# Editing a minibinder against a Mutator family transposase

Target, a Mutator family transposase from the PVC group (possibly a single domain): MRREEYQMGKRQAPGSKAATGRRGLTEGNAEISVTRSAKPAHPVVRQIAENLAKIDAIRTVKVTRGFLEASSETSGARKRPVAKPGHPTAVGVSLILAEDRKEIQFYEMTSAVKGYGSRMVEAVLNGLPKDWKIFVLMDWSDGFWKVMKRRHRRIVLMS

Starting binder, 63 residues: ELDKAKIEMEKPNDHTLLFFVEYKGKEFIIAMKLDKKKVGYYTSSEEVKPIAKELIEKVKKMI

Predicted starting complex, target first:
Amino acid sequence: MRREEYQMGKRQAPGSKAATGRRGLTEGNAEISVTRSAKPAHPVVRQIAENLAKIDAIRTVKVTRGFLEASSETSGARKRPVAKPGHPTAVGVSLILAEDRKEIQFYEMTSAVKGYGSRMVEAVLNGLPKDWKIFVLMDWSDGFWKVMKRRHRRIVLMS
Amino acid sequence: ELDKAKIEMEKPNDHTLLFFVEYKGKEFIIAMKLDKKKVGYYTSSEEVKPIAKELIEKVKKMI
Repeated sequence: MRREEYQMGKRQAPGSKAATGRRGLTEGNAEISVTRSAKPAHPVVRQIAENLAKIDAIRTVKVTRGFLEASSETSGARKRPVAKPGHPTAVGVSLILAEDRKEIQFYEMTSAVKGYGSRMVEAVLNGLPKDWKIFVLMDWSDGFWKVMKRRHRRIVLMS
Repeated sequence: ELDKAKIEMEKPNDHTLLFFVEYKGKEFIIAMKLDKKKVGYYTSSEEVKPIAKELIEKVKKMI
């Protein structure tokens, strides 16, 4: 069943979308897009995008050249995923992708819902081979990245 | 130093520029965050910081 909704009157559904709150079949599946300029996505980047897309809050993942954005919300005429820090409602992350150097950076992150910041970090790390490096260049968080560094020693915090 | 590098630019969103820099046979990325009042850059590489500083000054004059 690729349909998450119930038909009213035939299944006595508690609501057409309520079934999506059950054992989470299709709920939380994000649309992944790769722009023409990004070429075929690098296998590592594809794995990271897929991992982020499985997070139930994430609705959109967009891969462009050197950049990945994932979010619960989009903004602007081009529907860009929202990851700007401090956003009042979004859950999102963006990454700078230096594929030829086997490096990525956490560029921006916002999580209006507690716990999703960690889940996004873990989704990225779970797709990252051991010979890749991952950085945080600007730690303006109120301790979040220090906690992430303690949990995930491979993260490089830079000043 | 800018003249010694091959540089391409992308703009993935409203407030971000990415510069793809080939310099001394190596490839780097310089990201710039655009704030209407200020422009800053980010790179993990010391080798391209002089190039990043020149680029930031050019971008400031264009906005």

The site ran from the target's Arg65, Gly66 and Phe67, across strands carrying Ile96, Ala98 and Tyr107, to Phe135, Leu137 and Met138. Asp100, Arg101, Glu103 and Glu108 added charge. Below, residues numbered 64 and above are the target's, and lower numbers are the binder's.

All structures and binding effects here were computed, not measured in a laboratory. Each trial was compared with the template, the best design up to that point.

## Trial 1: Glu8Trp + Asn13Phe

The binder's Glu8, on strand 1, formed a salt bridge with target Arg65, while loop residue Asn13 hydrogen-bonded to Glu69. Predicted affinity fell sharply, and the model could not place the binder reliably. Replacing both polar partners with bulky aromatics was a plausible cause.

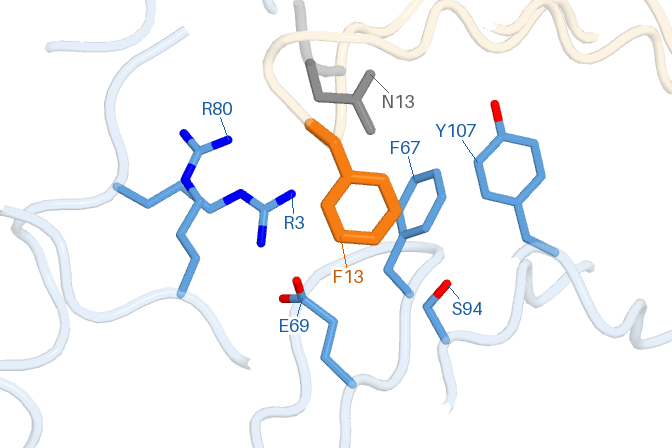
Asn13Phe near Phe67, Glu69 and Arg80, with the old side chain gray, the new one orange and target residues blue. Dashes in these pictures mark polar contacts in a single prediction; some don't hold up in repeat predictions, and the text doesn't count them.

## Trial 2: Asn13His + Lys33Gln

Asn13 bonded to Glu69, and Lys33, on strand 3, lay against Tyr107 and paired with Glu108. The variant came out far behind in the prediction, with its position uncertain. Neutral glutamine cannot keep a salt bridge, though the Asn13 edit may also have hurt.

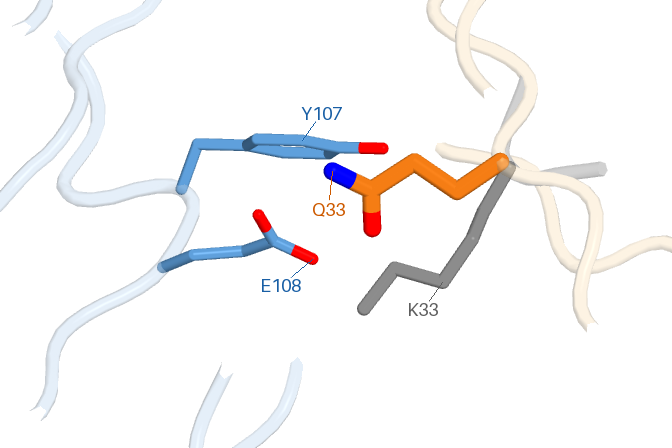
Lys33Gln beside Tyr107 and Glu108, overlaid on the template's pose.

## Trial 3: Phe20Ile + Phe28His

Phe20, on strand 2, covered Arg65 and Gly66; Phe28, on strand 3, rested against Arg101. The calculation disfavored the pair. Ile20 reached only Arg65, His28 hardly met Arg101, and Asn13 lost its bond to Glu69. The smaller side chains probably covered the arginines less well.

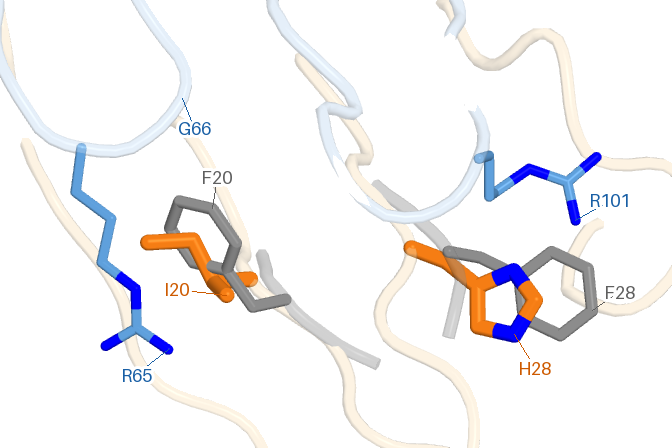
Phe20Ile and Phe28His with Arg65, Gly66 and Arg101.

## Trial 4: Phe20Ser + Glu27Asp

Phe20 lay over Arg65 and Gly66, and Glu27, on strand 3, sat near the similarly charged Asp100. By the model, this variant was much less likely to bind. No dependable pose emerged. Serine presumably left the patch uncovered, while aspartate retained the negative charge.

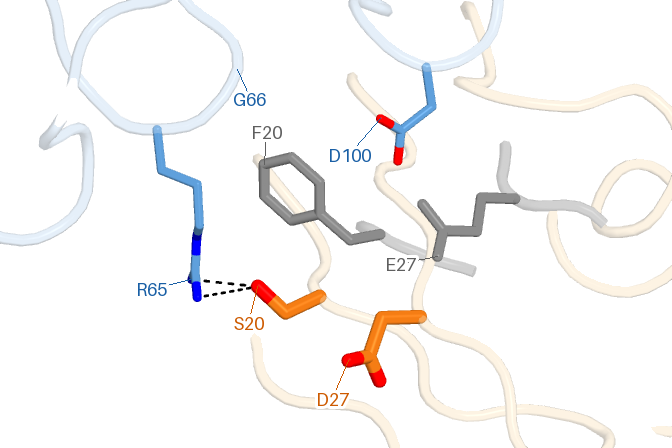
Phe20Ser and Glu27Asp with Arg65, Gly66 and Asp100.

## Trial 5: Phe28Tyr + Ser44Pro

Phe28 leaned on Arg101, and loop residue Ser44 hydrogen-bonded to Glu103. Predicted affinity rose, making this the template. Tyr28 kept the arginine contact, Pro44 met Phe135, and Leu18 reached Ile96. Trading a hydrogen bond for nonpolar contact may have helped, but neither edit was tested alone.

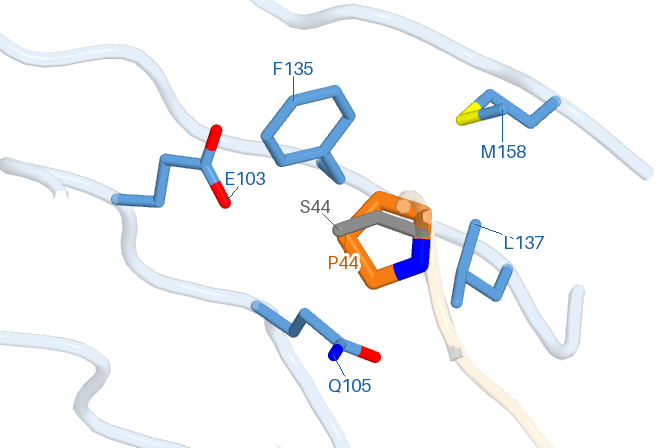
Ser44Pro among Glu103, Phe135 and Leu137.

## Trial 6: Glu27Asp + Pro44Gly

Glu27 neighbored Asp100, and Pro44 sat against Phe135. The calculation strongly disfavored the change. Asp27 still faced a like charge, Gly44 made no lasting contact, and the Leu18–Ile96 and Tyr42–Met138 contacts disappeared. Glycine likely cost both nonpolar surface and loop rigidity.

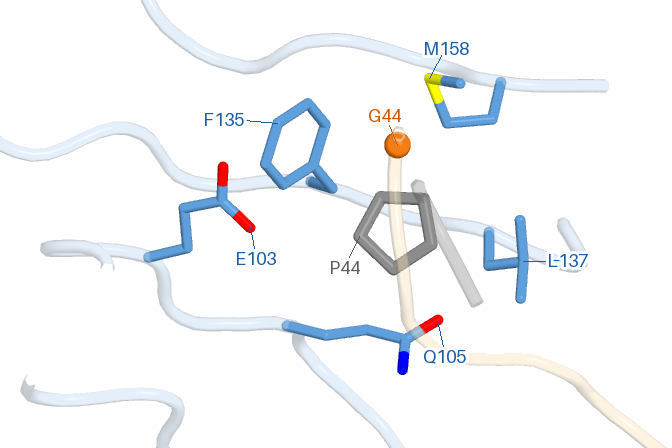
Pro44Gly near Phe135, Leu137 and Met158.

## Trial 7: Phe20Trp + Glu27Asn

Phe20 spanned Arg65 and Gly66, with Glu27 close to Asp100. This pair came out behind in the prediction. Trp20 kept both contacts, and Asn27 only grazed Asp100 and Arg101. With the apparent repulsion gone, the contacts did not explain the loss.

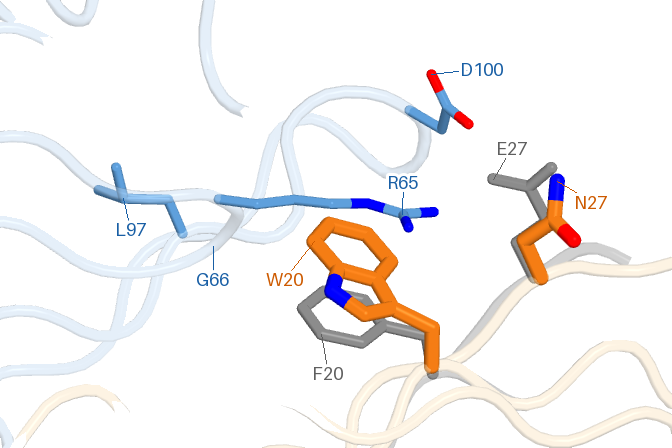
Phe20Trp and Glu27Asn with Arg65, Gly66 and Asp100.

## Trial 8: Ile29Val + Gly40Thr

Ile29, on strand 3, touched Ile96 and Ala98; Gly40, on strand 4, had no persistent target contact. The variant was more likely to bind, by the model, and became the template. Val29 kept only Ala98, and Thr40 made no lasting contact. The interface offered no clear explanation, although threonine generally suits a strand better than glycine.

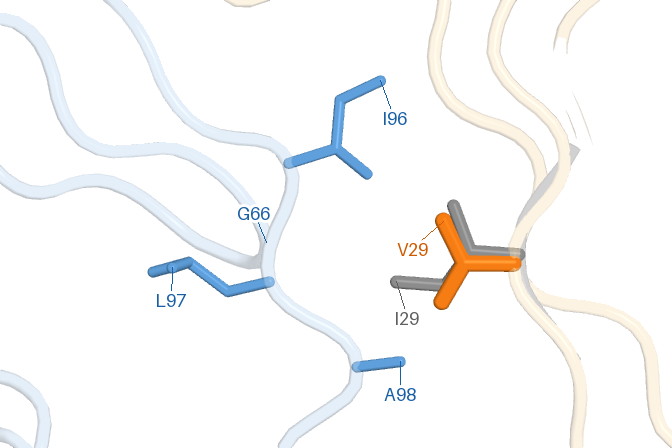
Ile29Val beside Ile96 and Ala98.

## Trial 9: Phe20Tyr + Glu27Met

Phe20 covered Arg65 and Gly66, while Glu27, near Asp100, hydrogen-bonded through its backbone to Arg101. Predicted affinity fell. Tyr20 added hydrogen bonds to the backbone of Arg65 and Gly66, but Met27 only brushed Asp100 and Arg101. The new bonds may not have repaid what position 27 lost.

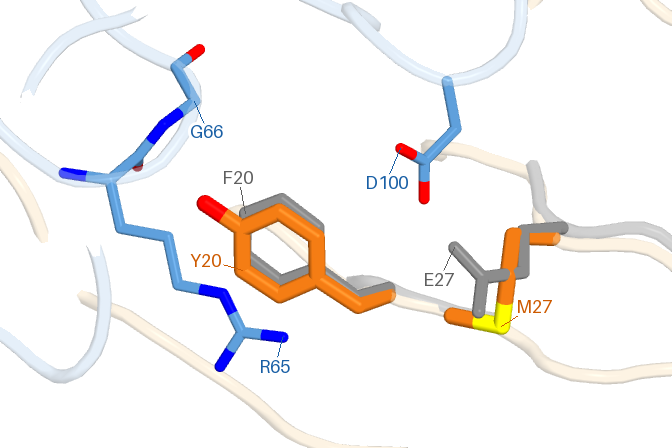
Phe20Tyr and Glu27Met with Arg65, Gly66 and Asp100.

## Trial 10: Tyr42Leu + Thr43Val

Tyr42, on strand 4, nestled against Tyr107, Leu137 and Met138, and loop residue Thr43 skimmed Leu137. The calculation favored the pair, which became the template. Leu42 kept those partners, Val43 stayed peripheral, and Ser45 gained a hydrogen bond to Arg101, though Glu10 lost a salt bridge to Arg65. Leucine perhaps fitted this hydrophobic patch more comfortably.

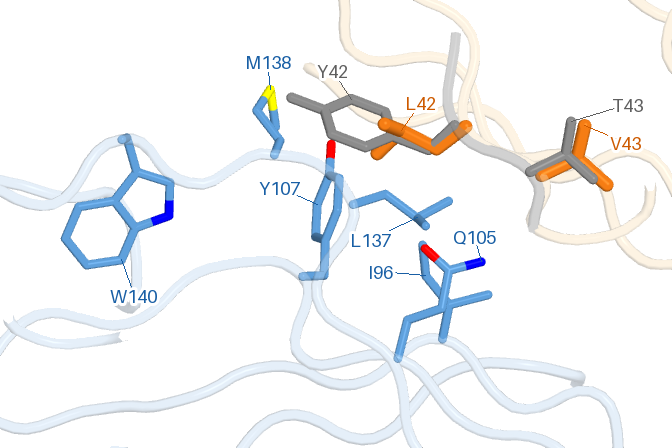
Tyr42Leu and Thr43Val with Gln105, Tyr107, Leu137 and Met138.

## Trial 11: Lys6Pro + Val43Thr

Lys6, on strand 1, did not engage the target, and Val43 lightly touched Gln105 and Leu137. Predicted affinity was essentially unchanged, so the template stood. Both positions remained marginal, while nearby Glu27 paired with Arg65 and Ser45 released Arg101. The harmless return of threonine suggested that Leu42 had supplied the previous gain.

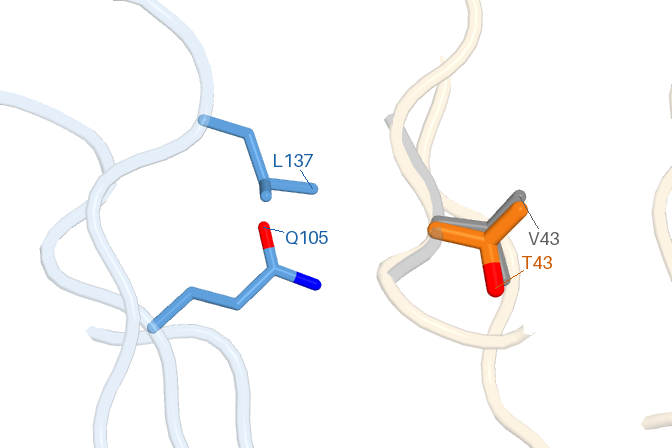
Val43Thr beside Gln105 and Leu137.

## Trial 12: Leu18Met + Asp35Val

Leu18, on strand 2, contacted Gly66, Phe67 and Ile96; Asp35, at the end of strand 3, had no regular target partner. The prediction put this variant far behind. Met18 kept the same neighbors and Val35 gained none, leaving the drop unexplained. Methionine's flexibility or a disturbed binder fold could have contributed.

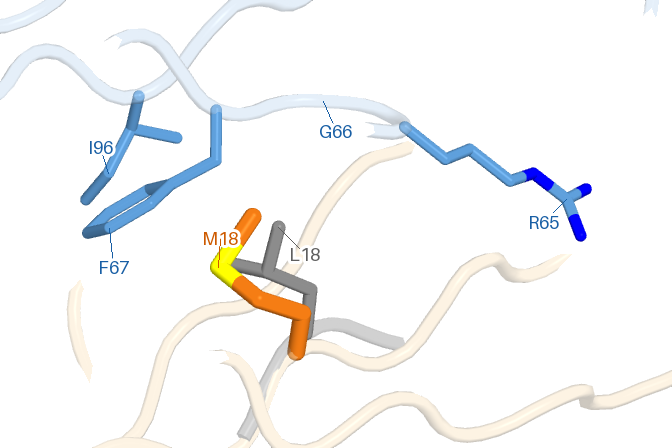
Leu18Met among Gly66, Phe67 and Ile96.

## Trial 13: Pro12Lys + Leu42Val

Loop residue Pro12 rested on Phe67, and Leu42 on Tyr107, Leu137 and Met138. Predicted affinity dropped steeply. Lys12 kept Phe67 and added hydrogen bonds to Thr64, Arg65 and Arg80, but Val42 lost Tyr107 and Leu18 lost Ile96. Poorer packing or a looser loop may have outweighed the polar gains.

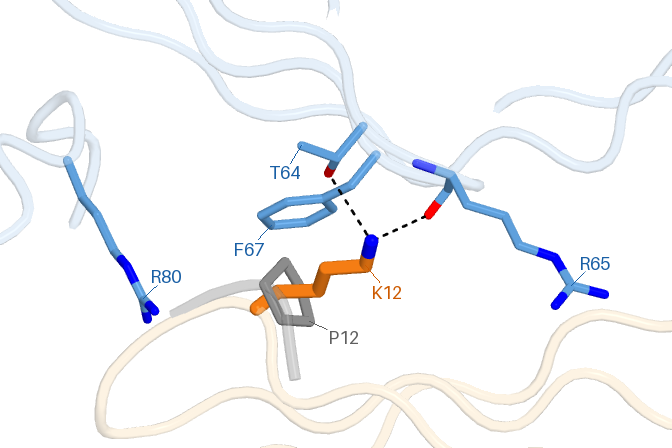
Pro12Lys with Thr64, Arg65, Phe67 and Arg80.

## Trial 14: Phe20Tyr + Pro44Asp

Phe20 lay across Arg65 and Gly66, and Pro44 against Phe135 and Leu137. The model rated binding much less likely. The binder shifted, Tyr20 held only Arg65, and Asp44 ended up near Glu103. Placing a carboxylate beside another, at the expense of nonpolar contact, was probably costly.

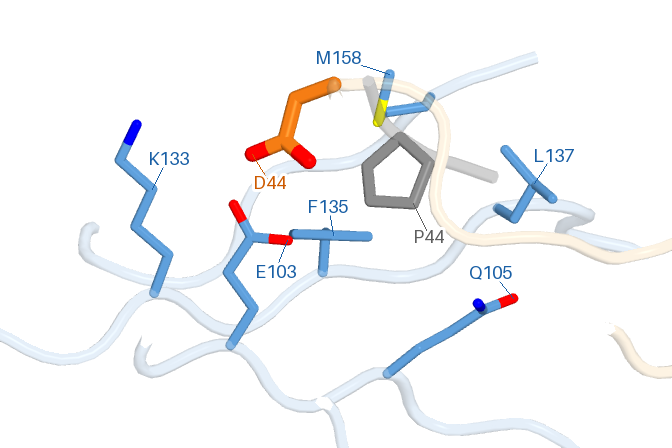
Pro44Asp near Glu103, Phe135 and Leu137.

## Trial 15: Glu27Pro + Leu42Gly

Glu27 sat by Asp100, while Leu42 filled the patch at Tyr107, Leu137 and Met138. The variant was disfavored by the calculation. In a shifted pose, Pro27 met Asp100 and bonded through its backbone to Arg101, but Gly42 scarcely reached the patch and Pro44 left Phe135 and Leu137. Removing leucine likely loosened this end of the interface.

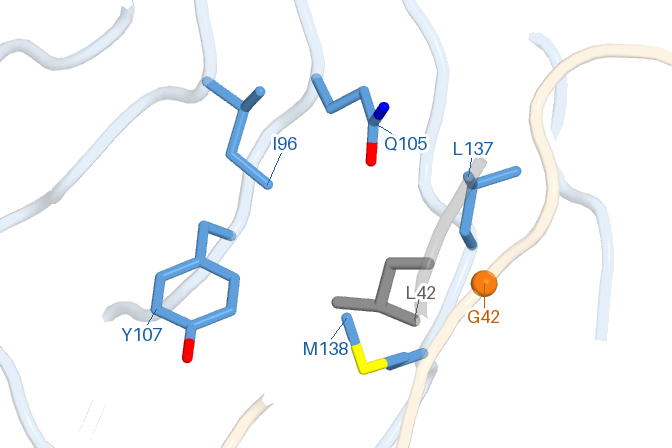
Leu42Gly facing Tyr107, Leu137 and Met138.

## Trial 16: Met32Leu + Ser45His

Met32, on strand 3, grazed Tyr107, and loop residue Ser45 hydrogen-bonded to Arg101. The variant came out level in the prediction, and the template was kept. Leu32 lost its light contact, His45 bonded to Arg101 and Glu103, and Pro44 reached Met158. These additions apparently brought little net benefit.

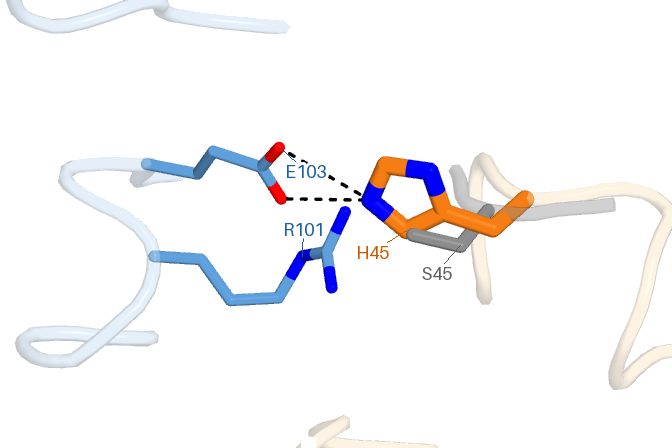
Ser45His with Arg101 and Glu103.

## The resulting design

The best design came from trial 10: ELDKAKIEMEKPNDHTLLFFVEYKGKEYVIAMKLDKKKVTYLVPSEEVKPIAKELIEKVKKMI

It carried Phe28Tyr + Ile29Val + Gly40Thr + Tyr42Leu + Thr43Val + Ser44Pro and came out far ahead of the start in the prediction, with a confidently modelled interface.

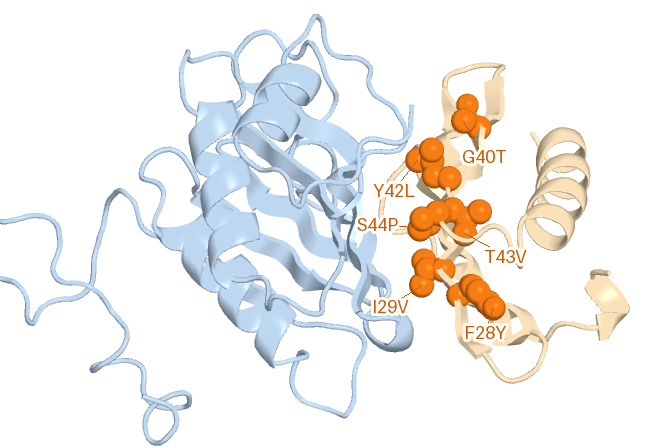
The final complex, with the target pale blue, the binder pale orange and changed side chains as orange spheres.

## What the target wants

The predictions favored a largely nonpolar binder face: Leu42 against Tyr107, Leu137 and Met138, with rigid Pro44 against Phe135 and Leu137. Pro12, Thr16 and Leu18 surrounded Phe67, while compact Val29 and Ala31 met Ala98 and Ile96. Aromatic rings suited the target's arginines, with Phe20 over Arg65 and tyrosine at 28 against Arg101. The salt bridges from Glu8 to Arg65 and Lys33 to Glu108 appeared worth keeping, whereas positions 6, 32, 43 and 45 seemed tolerant.

The predictions argued against shrinking Leu42, putting glycine or an acid at 44, or adding hydrogen bonds at the cost of packing. Every variant replacing Asn13, Phe20 or Glu27 fell behind, despite Glu27's like-charged neighbor. Because all edits came in pairs, these preferences for individual positions remain inferences.